# Fitting a nanobody to the helical surface of NifW

A helical protein surface that mixes charged and nonpolar side chains poses a chemical problem: a binder has to cover the greasy groups without leaving the charges cut off from both water and a partner. Here that surface belongs to the nitrogenase-stabilizing/protective protein NifW from Gammaproteobacteria, and the binder is a 119-residue nanobody (VHH).

Target sequence: MSFEEEMEDLESAEDFLQYFQLDYVPSVVHVNRLHILQRFHDYLQKAADEMPEHEPAKRAIYSKLLMRAYQDFVESDAQTEKVFKVFAMGELSQTAFVSLSDIKT

Starting nanobody: EVQLVESGGGLVQAGGSLRLFCAASGFTFDTLLDAWLRQAPGKRREWVALILDDGSTIYAKSVKDRFTISRDNAKNTVSLQMNSLKPEDTAIYFCAKIDFEGTTLILSWGQGTQVTVSS

A model of the two together, with the target as the first chain:
């Protein structure tokens, strides 16, 4: 069974992270799961024309893109927590939660 | 602007060796991987070897144990040591990079260097 066929059954950010056996902080994923998946998908689309057909190479690239997608929100979550400690609740939470990419359609 | 320049190609007899180099000009980004690809006349471009940011390497089956990809981060170069060359290895060889600039993924390609293996 190809690894793409195995991935058809995966739905959540946690499913993907566990499938690739990547370490993660559950609270970061819980807060950011849809953003992590969107970032992962964006990275995959950008890389699609250069993706090797050789499955071990493709699997390695997918794993690295997913880890990067997750890591993009580790720093954002930590910065949000720091801002929260300094300021009153709510002022920057929506803005800090917006990804490094433009979400506007 | 990132530019990649390949060098080291040429004519070599079967069983011989060549070493290709890929130099990235100027500013470097947060690199995900470096790779070598090749394209023989009338065929599609195929991946040959890649080296990931953690230093792990992956090779196409046809070149495994004969080719070695290496990266020198201090010189911002990637090389491909090609041993036990066969006529089937004749192709234009391209280096490629996948980098991150923040959350932007950047793909870069060189213009290629010809490798010709005579029998």
């Amino acid at each position: 069974m190809s690894f793409e066929e195995e991935m058809e059954d995966l739905e959540s950010a946690e499913d993907f992270l566990q499938y690739f056996q990547l370490d993660y902080v559950p609270s970061v994923v819980h807060v950011n799961r849809l953003h992590i998946l969107q970032r992962f998908h964006d990275y995959l689309q950008k890389a699609a024309d250069e993706m090797p057909e050789h499955e071990p190479a493709k699997r390695a690239i997918y794993s690295k893109l997913l880890m990067r997608a997750y890591q993009d929100f580790v720093e954002s979550d930590a910065q949000t927590e720091k801002v929260f400690k300094v300021f009153a609740m709510g002022e920057l939470s929506q803005t800090a939660f917006v990804s490094l990419s433009d979400i506007k359609t | 602007e990132v530019q990649l320049v390949e060098s080291g190609g040429g004519l070599v007899q079967a069983g011989g060796s060549l070493r290709l180099f890929c130099a990235a000009s100027g500013f470097t980004f947060d690199t995900l991987l470096d790779a070598w690809l090749r394209q023989a006349p009338g065929k599609r471009r195929e991946w040959v070897a890649l080296i990931l940011d953690d230093g792990s390497t992956i090779y196409a089956k046809s070149v495994k144990d004969r080719f070695t990809i290496s990266r020198d981060n201090a010189k911002n170069t990637v090389s491909l040591q090609m041993n036990s060359l066969k006529p089937e290895d004749t192709a234009i060889y391209f280096c490629a990079k996948i980098d991150f600039e923040g959350t932007t993924l950047i793909l870069s390609w060189g213009q290629g260097t010809q490798v010709t293996v005579s029998s």

All structures and binding outcomes here are computed predictions, not measurements. Numbering runs sequentially along each chain and follows no antibody scheme. NifW residues are marked "target"; all others belong to the nanobody, whose binding loops are CDR1, CDR2 and CDR3. Each round applies script-chosen mutations to the current lead, the best design so far.

## Round 1

Q: The starting design has no dependable docking arrangement, so the contacts of I58 in CDR2 and L107 in CDR3 are unknown. How should a variant with I58N and L107W rank against it?

A: Above it in predicted binding, and both mutations are kept. N58 rests against target A57 and W107 against target E50. The broad tryptophan ring may offer a better docking surface, although either mutation could be responsible.

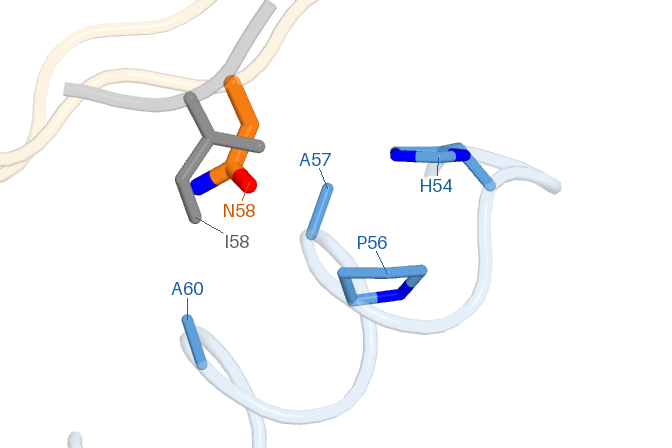
I58N near target H54, P56, A57 and A60, with the old side chain gray, the new one orange and target residues blue. In every panel, a dashed line is a polar contact in that particular model; the discussion ignores those that don't recur across predictions.

## Round 2

Q: Y59 in CDR2 grazes target H54, and W107 lies against target E50. True or false: with Y59T and W107F, the nanobody no longer binds as well as the current lead.

A: True; it is predicted to bind far less well, and the lead stays. The variant cannot be placed reliably. Both side chains shrink, so lost aromatic surface is a possible cause.

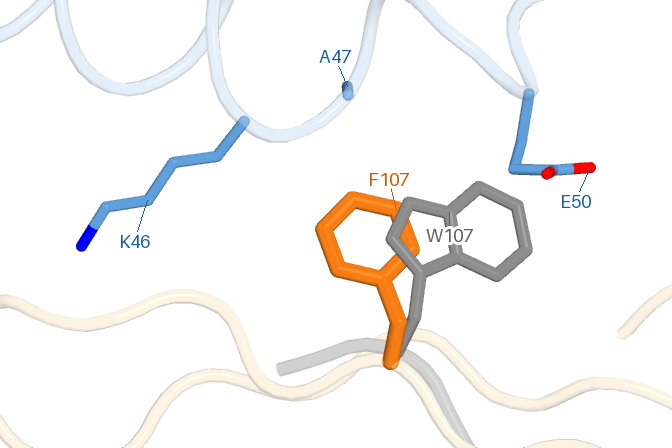
W107F laid onto the earlier design's pose, beside target K46, A47 and E50.

## Round 3

Q: L33 in CDR1 contacts target I61, and N58 contacts target A57. Rank L33N with N58Q against the current lead: which binds more strongly?

A: Neither; the predictions look equivalent, so the lead is unchanged. N33 only brushes target I61, while the longer Q58 reaches target P56 as well as A57, and F100 picks up target L65. The gains may offset the loss.

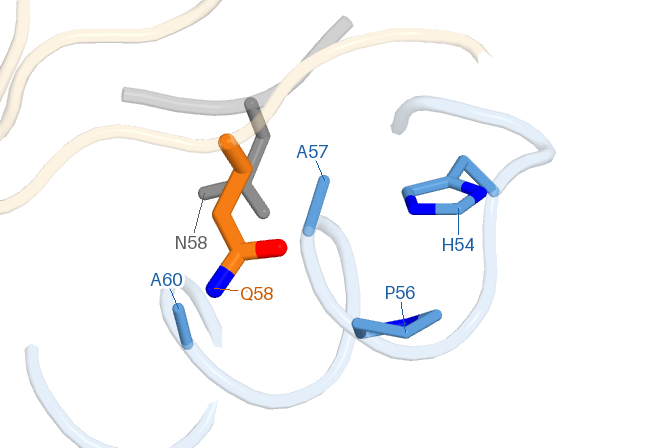
N58Q beside target H54, P56, A57 and A60.

## Round 4

Q: D30 in CDR1 forms a salt bridge with target R68, and W107 sits against target E50. Tighter or looser binding after D30W and W107R?

A: Looser, by prediction, and neither is kept. No dependable arrangement emerges to show why. Tryptophan cannot preserve the salt bridge, and any attraction between R107 and target E50 appears insufficient to rescue the pair.

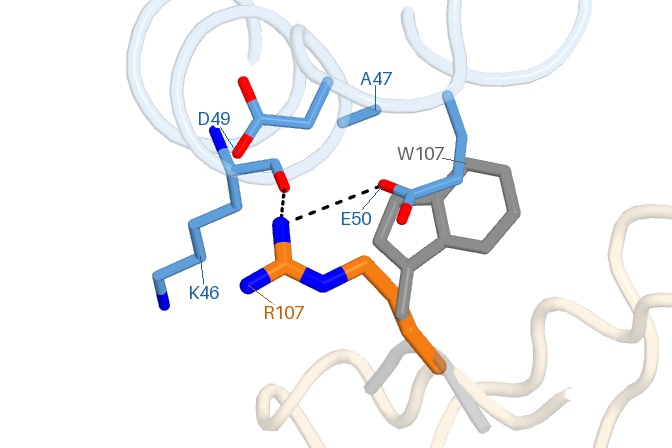
W107R with target K46, A47, D49 and E50.

## Round 5

Q: In CDR3, the G102 backbone hydrogen-bonds to target R68, and L105 contacts target Y43. Do G102F and L105Y favour binding or disfavour it?

A: They are predicted to disfavour it, and the lead stands. The variant's placement is too uncertain to assign contacts. Two added rings may crowd the loop, or the loop may need glycine's backbone freedom.

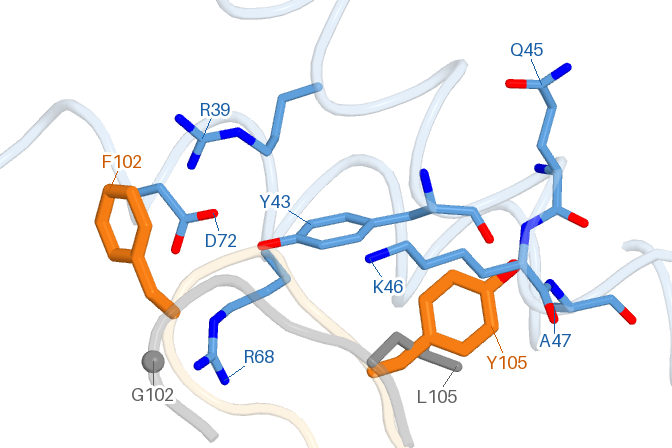
L105Y and G102F laid onto the earlier design's pose, with target residues including Y43, K46 and R68.

## Round 6

Q: F29 in CDR1 has no consistent target contact, while D30 pairs with target R68. What do F29S and D30N do to complex formation?

A: Complex formation is predicted to be strongly favoured, and this variant becomes the current lead. Neither new residue holds a contact, but the nanobody shifts. L32 gains target A60 and I61, and L33 moves from target I61 to A57. W47 leaves target P52, and the salt bridges from D30 to target R68 and from D54 to target K64 disappear.

The benefit seems indirect, perhaps a reshaped CDR1 that seats L32 on nonpolar surface.

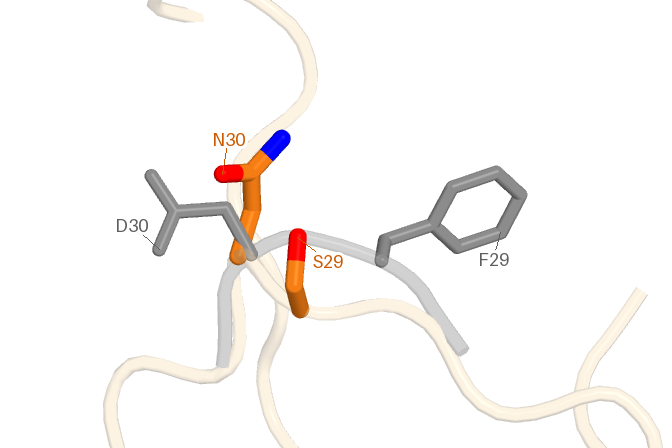
D30N and F29S, with the old binder laid onto the new pose and no target residue close enough to draw.

## Round 7

Q: N58 now contacts target P56, and L105 nestles among target A47, E50, M51 and I61. Where should N58L with L105I rank against the current lead?

A: Far below it in predicted binding, so both are dropped. L58 merely skims target P56, A57 and A60, I105 retains only target A47, and L32 loses target A60. Poorer fit across several positions probably outweighs the added hydrophobicity.

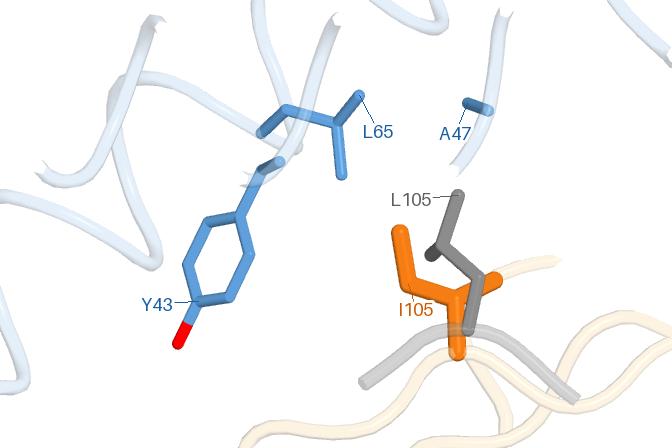
L105I near target Y43, A47 and L65, with the old binder laid onto the new pose.

## Round 8

Q: L32 lies against target A60, I61 and K64, and T103 in CDR3 against target Y43, L65 and R68. True or false: L32S with T103D weakens binding.

A: True; predicted binding is much weaker, and the lead stays. S32 holds no contact, while D103 touches target Y43 and forms a salt bridge with target K46. L33 trades target A57 for A60 and K64, and the T31 backbone hydrogen-bonds to target K64. The new polar links apparently cannot repay the lost nonpolar contact.

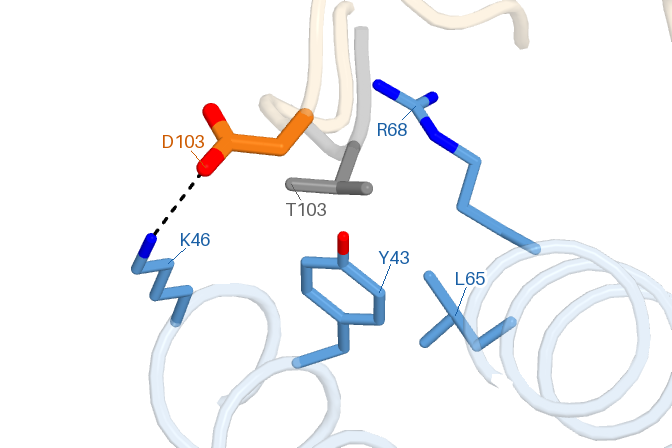
T103D among target Y43, K46, L65 and R68.

## Round 9

Q: D53 in CDR2 forms a salt bridge with target K64, and L105 contacts target A47, E50, M51 and I61. Which binds more strongly, the current lead or a variant with D53Q and L105I?

A: Neither; they are modelled as about equal, and the lead is retained. Q53 hardly reaches target K64, and I105 keeps target A47, E50 and I61. The salt bridge seems dispensable and isoleucine tolerable here, which makes N58L the likelier problem in round 7.

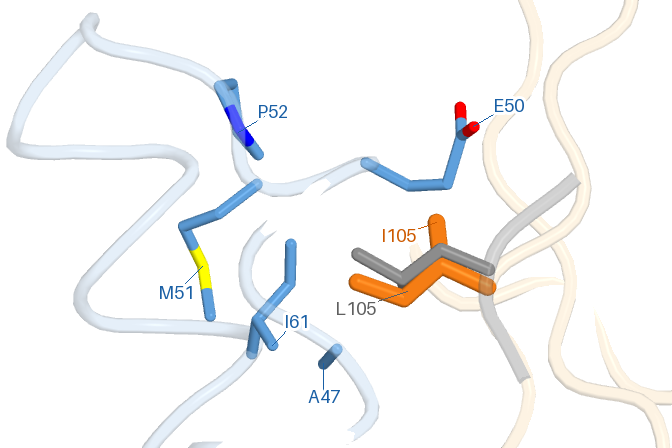
L105I with target A47, E50, M51, P52 and I61.

## Round 10

Q: L32 covers target A60, I61 and K64, and N58 meets target P56. Tighter or looser binding after L32W and N58V?

A: Much looser in the prediction, and neither is adopted. The nanobody shifts, putting W32 on target K64 and L65, and V58 on target P56 and A57. Among other changes, L33 slides from target A57 to I61 and L52 loses target A60. Tryptophan may be too large for leucine's place, though V58 may contribute.

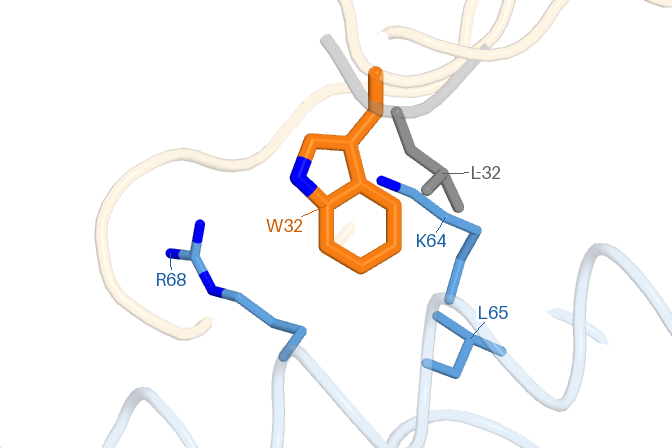
L32W near target K64, L65 and R68, with the old binder laid onto the new pose.

## Round 11

Q: L33 rests on target A57, and N58 on target P56. Do L33F and N58Q favour binding or disfavour it?

A: They are predicted to disfavour it heavily, so the lead holds. In a shifted pose, F33 contacts target I61 and Q58 contacts target P56 and A57. L32 exchanges target A60 and I61 for L65, while D54 regains its salt bridge with target K64. N58Q is tolerated in round 3, so the bulky F33 is the stronger suspect, although that round uses a different lead and partner mutation.

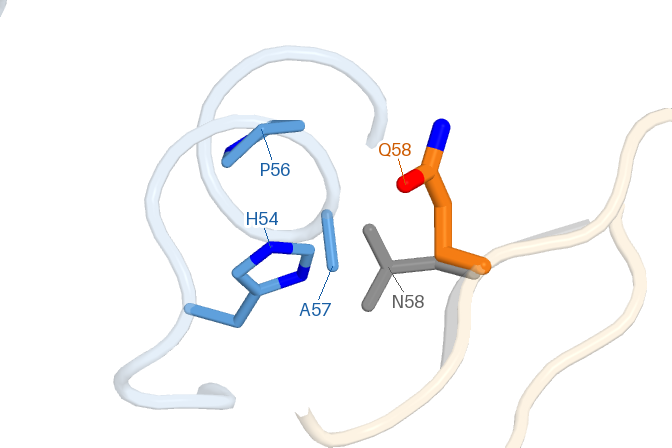
N58Q near target H54, P56 and A57, with the old binder laid onto the new pose.

## Round 12

Q: T103 contacts target Y43, L65 and R68. W107 lies over target E50 and P52 and hydrogen-bonds to the target E50 backbone. How do T103F and W107Y affect complex formation?

A: It is predicted to be strongly disfavoured, and both are discarded. F103 contacts target Y43 and K46 but not L65 or R68. Y107 keeps the hydrogen bond and contact with target E50, yet loses target P52. Neither ring seems to reproduce the original fit.

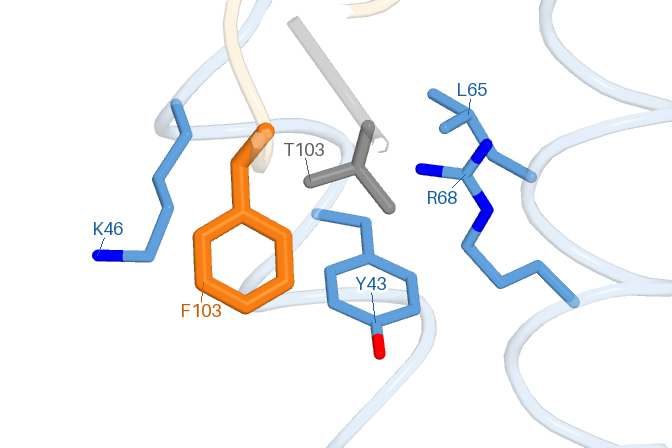
T103F among target Y43, K46, L65 and R68.

## Round 13

Q: T103 meets target Y43, L65 and R68, and L105 meets target A47, E50, M51 and I61. How should T103I with L105D rank against the current lead?

A: Far below it in computed binding, leaving the lead in place. Both new residues only graze target K46. The nanobody shifts, with L32 losing target A60 and I61. A plausible cause is the cost of placing charged aspartate where leucine covers largely nonpolar surface, though I103 may share the blame.

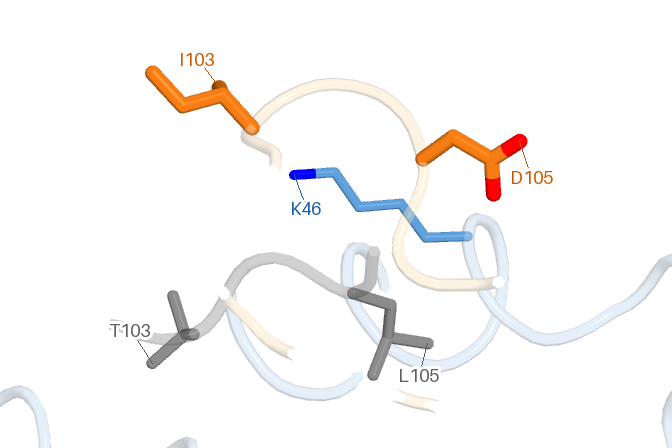
L105D and T103I near target K46, with the old binder laid onto the new pose.

## Round 14

Q: L52 in CDR2 contacts target A60, and G102 lightly touches target R68. True or false: with L52R and G102D, the nanobody binds less well than the current lead.

A: True, according to the prediction, and the lead stays. R52 still meets target A60, but D102 finds no lasting partner. T103 gains a hydrogen bond to target K46 and loses target L65, while L32 loses target A60 and F100 loses target K64. The new side chains may disturb their neighbours' fit without forming salt bridges of their own.

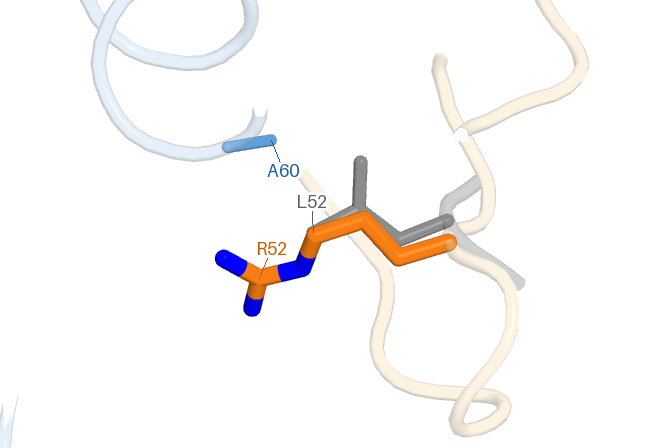
L52R beside target A60.

## Round 15

Q: In CDR3, I98 and G102 make only glancing contact with target P52 and R68, respectively. Rank I98Y with G102L against the current lead: which binds more strongly?

A: The current lead, by a wide predicted margin, so it is retained. The variant has no reliable placement, and contacts cannot explain the drop. Every pair that replaces G102 fares worse, hinting that the loop needs glycine's small size or flexibility.

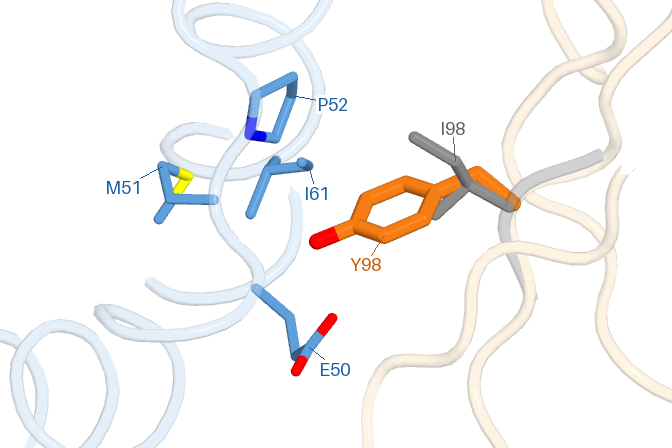
I98Y laid onto the earlier design's pose, near target E50, M51, P52 and I61.

## Round 16

Q: D54 in CDR2 has no persistent target contact, and T103 touches target Y43, L65 and R68. Tighter or looser binding after D54S and T103V?

A: Tighter, by prediction, and both join the current lead. S54 also holds no contact, while V103 sits against target Y43, K46 and L65. Valine keeps threonine's shape but swaps a hydroxyl for a methyl, which plausibly suits the neighbouring ring and carbon chains. Removing the charge at position 54 may also matter.

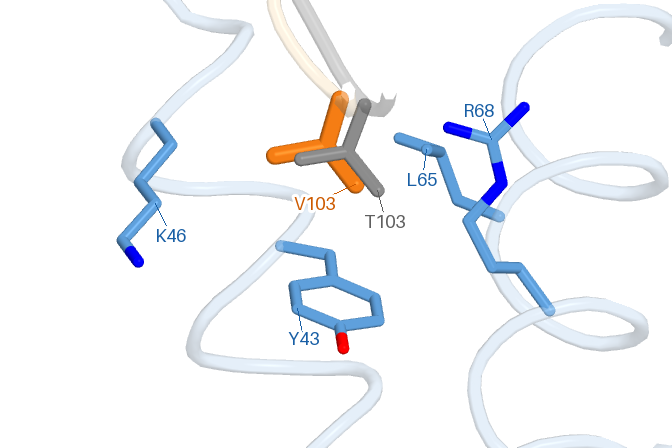
T103V among target Y43, K46, L65 and R68.

## Round 17

Q: N58 contacts target P56, and V103 contacts target Y43, K46 and L65. Do N58K and V103D favour binding or disfavour it?

A: They are predicted to disfavour it greatly, and neither is kept. No trustworthy arrangement is found. Both put a charge against partly nonpolar surface, which may be costly, and the result echoes the aspartate at position 103 in round 8.

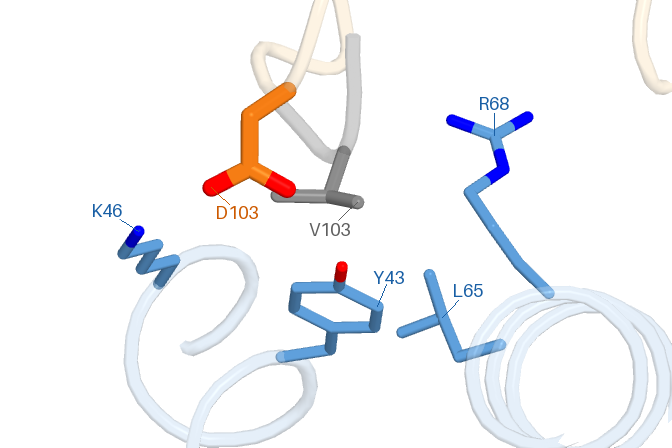
V103D laid onto the earlier design's pose, with target Y43, K46, L65 and R68.

## What this target wants

The best design is the lead from round 16: EVQLVESGGGLVQAGGSLRLFCAASGFTSNTLLDAWLRQAPGKRREWVALILDSGSTNYAKSVKDRFTISRDNAKNTVSLQMNSLKPEDTAIYFCAKIDFEGVTLIWSWGQGTQVTVSS

It carries F29S, D30N, D54S, I58N, T103V and L107W. Its predicted binding is far better than that of the start, with moderate confidence in the modelled interface.

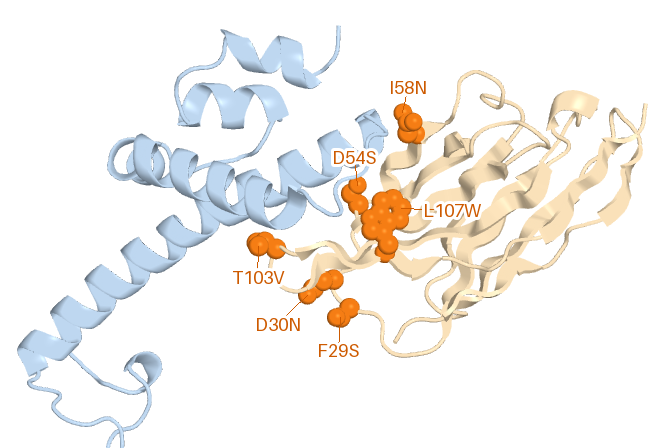
The whole final complex, with the target pale blue, the binder pale orange and side chains that differ from the start as orange spheres.

The predictions favour a largely nonpolar face built from medium-sized side chains. L32 covers target I61 and K64, L33 meets target A57, L50 meets target P56 and A57, and L52 meets target A60. Framework W47 adds target H54 and A57. Beside target P56, the small polar N58 is favoured, with glutamine tolerated in one pairing.

In CDR3, they favour F100 against target K64 and L65, a compact valine at 103, and leucine at 105 among target A47, E50, M51 and I61, where isoleucine can sometimes serve. Tryptophan at 107 combines contact with target E50 and P52 with a hydrogen bond to the target backbone.

Salt bridges appear secondary: D53 pairs with target K64 but seems replaceable, and the largest predicted gain comes with changes at 29 and 30 that leave neither in steady contact. The predictions argue against aspartate at 103 or 105, aromatic bulk at 32, 33 or 103, serine at 32, and replacing G102 or W107. Because every round changes two residues, each single-position preference remains an inference.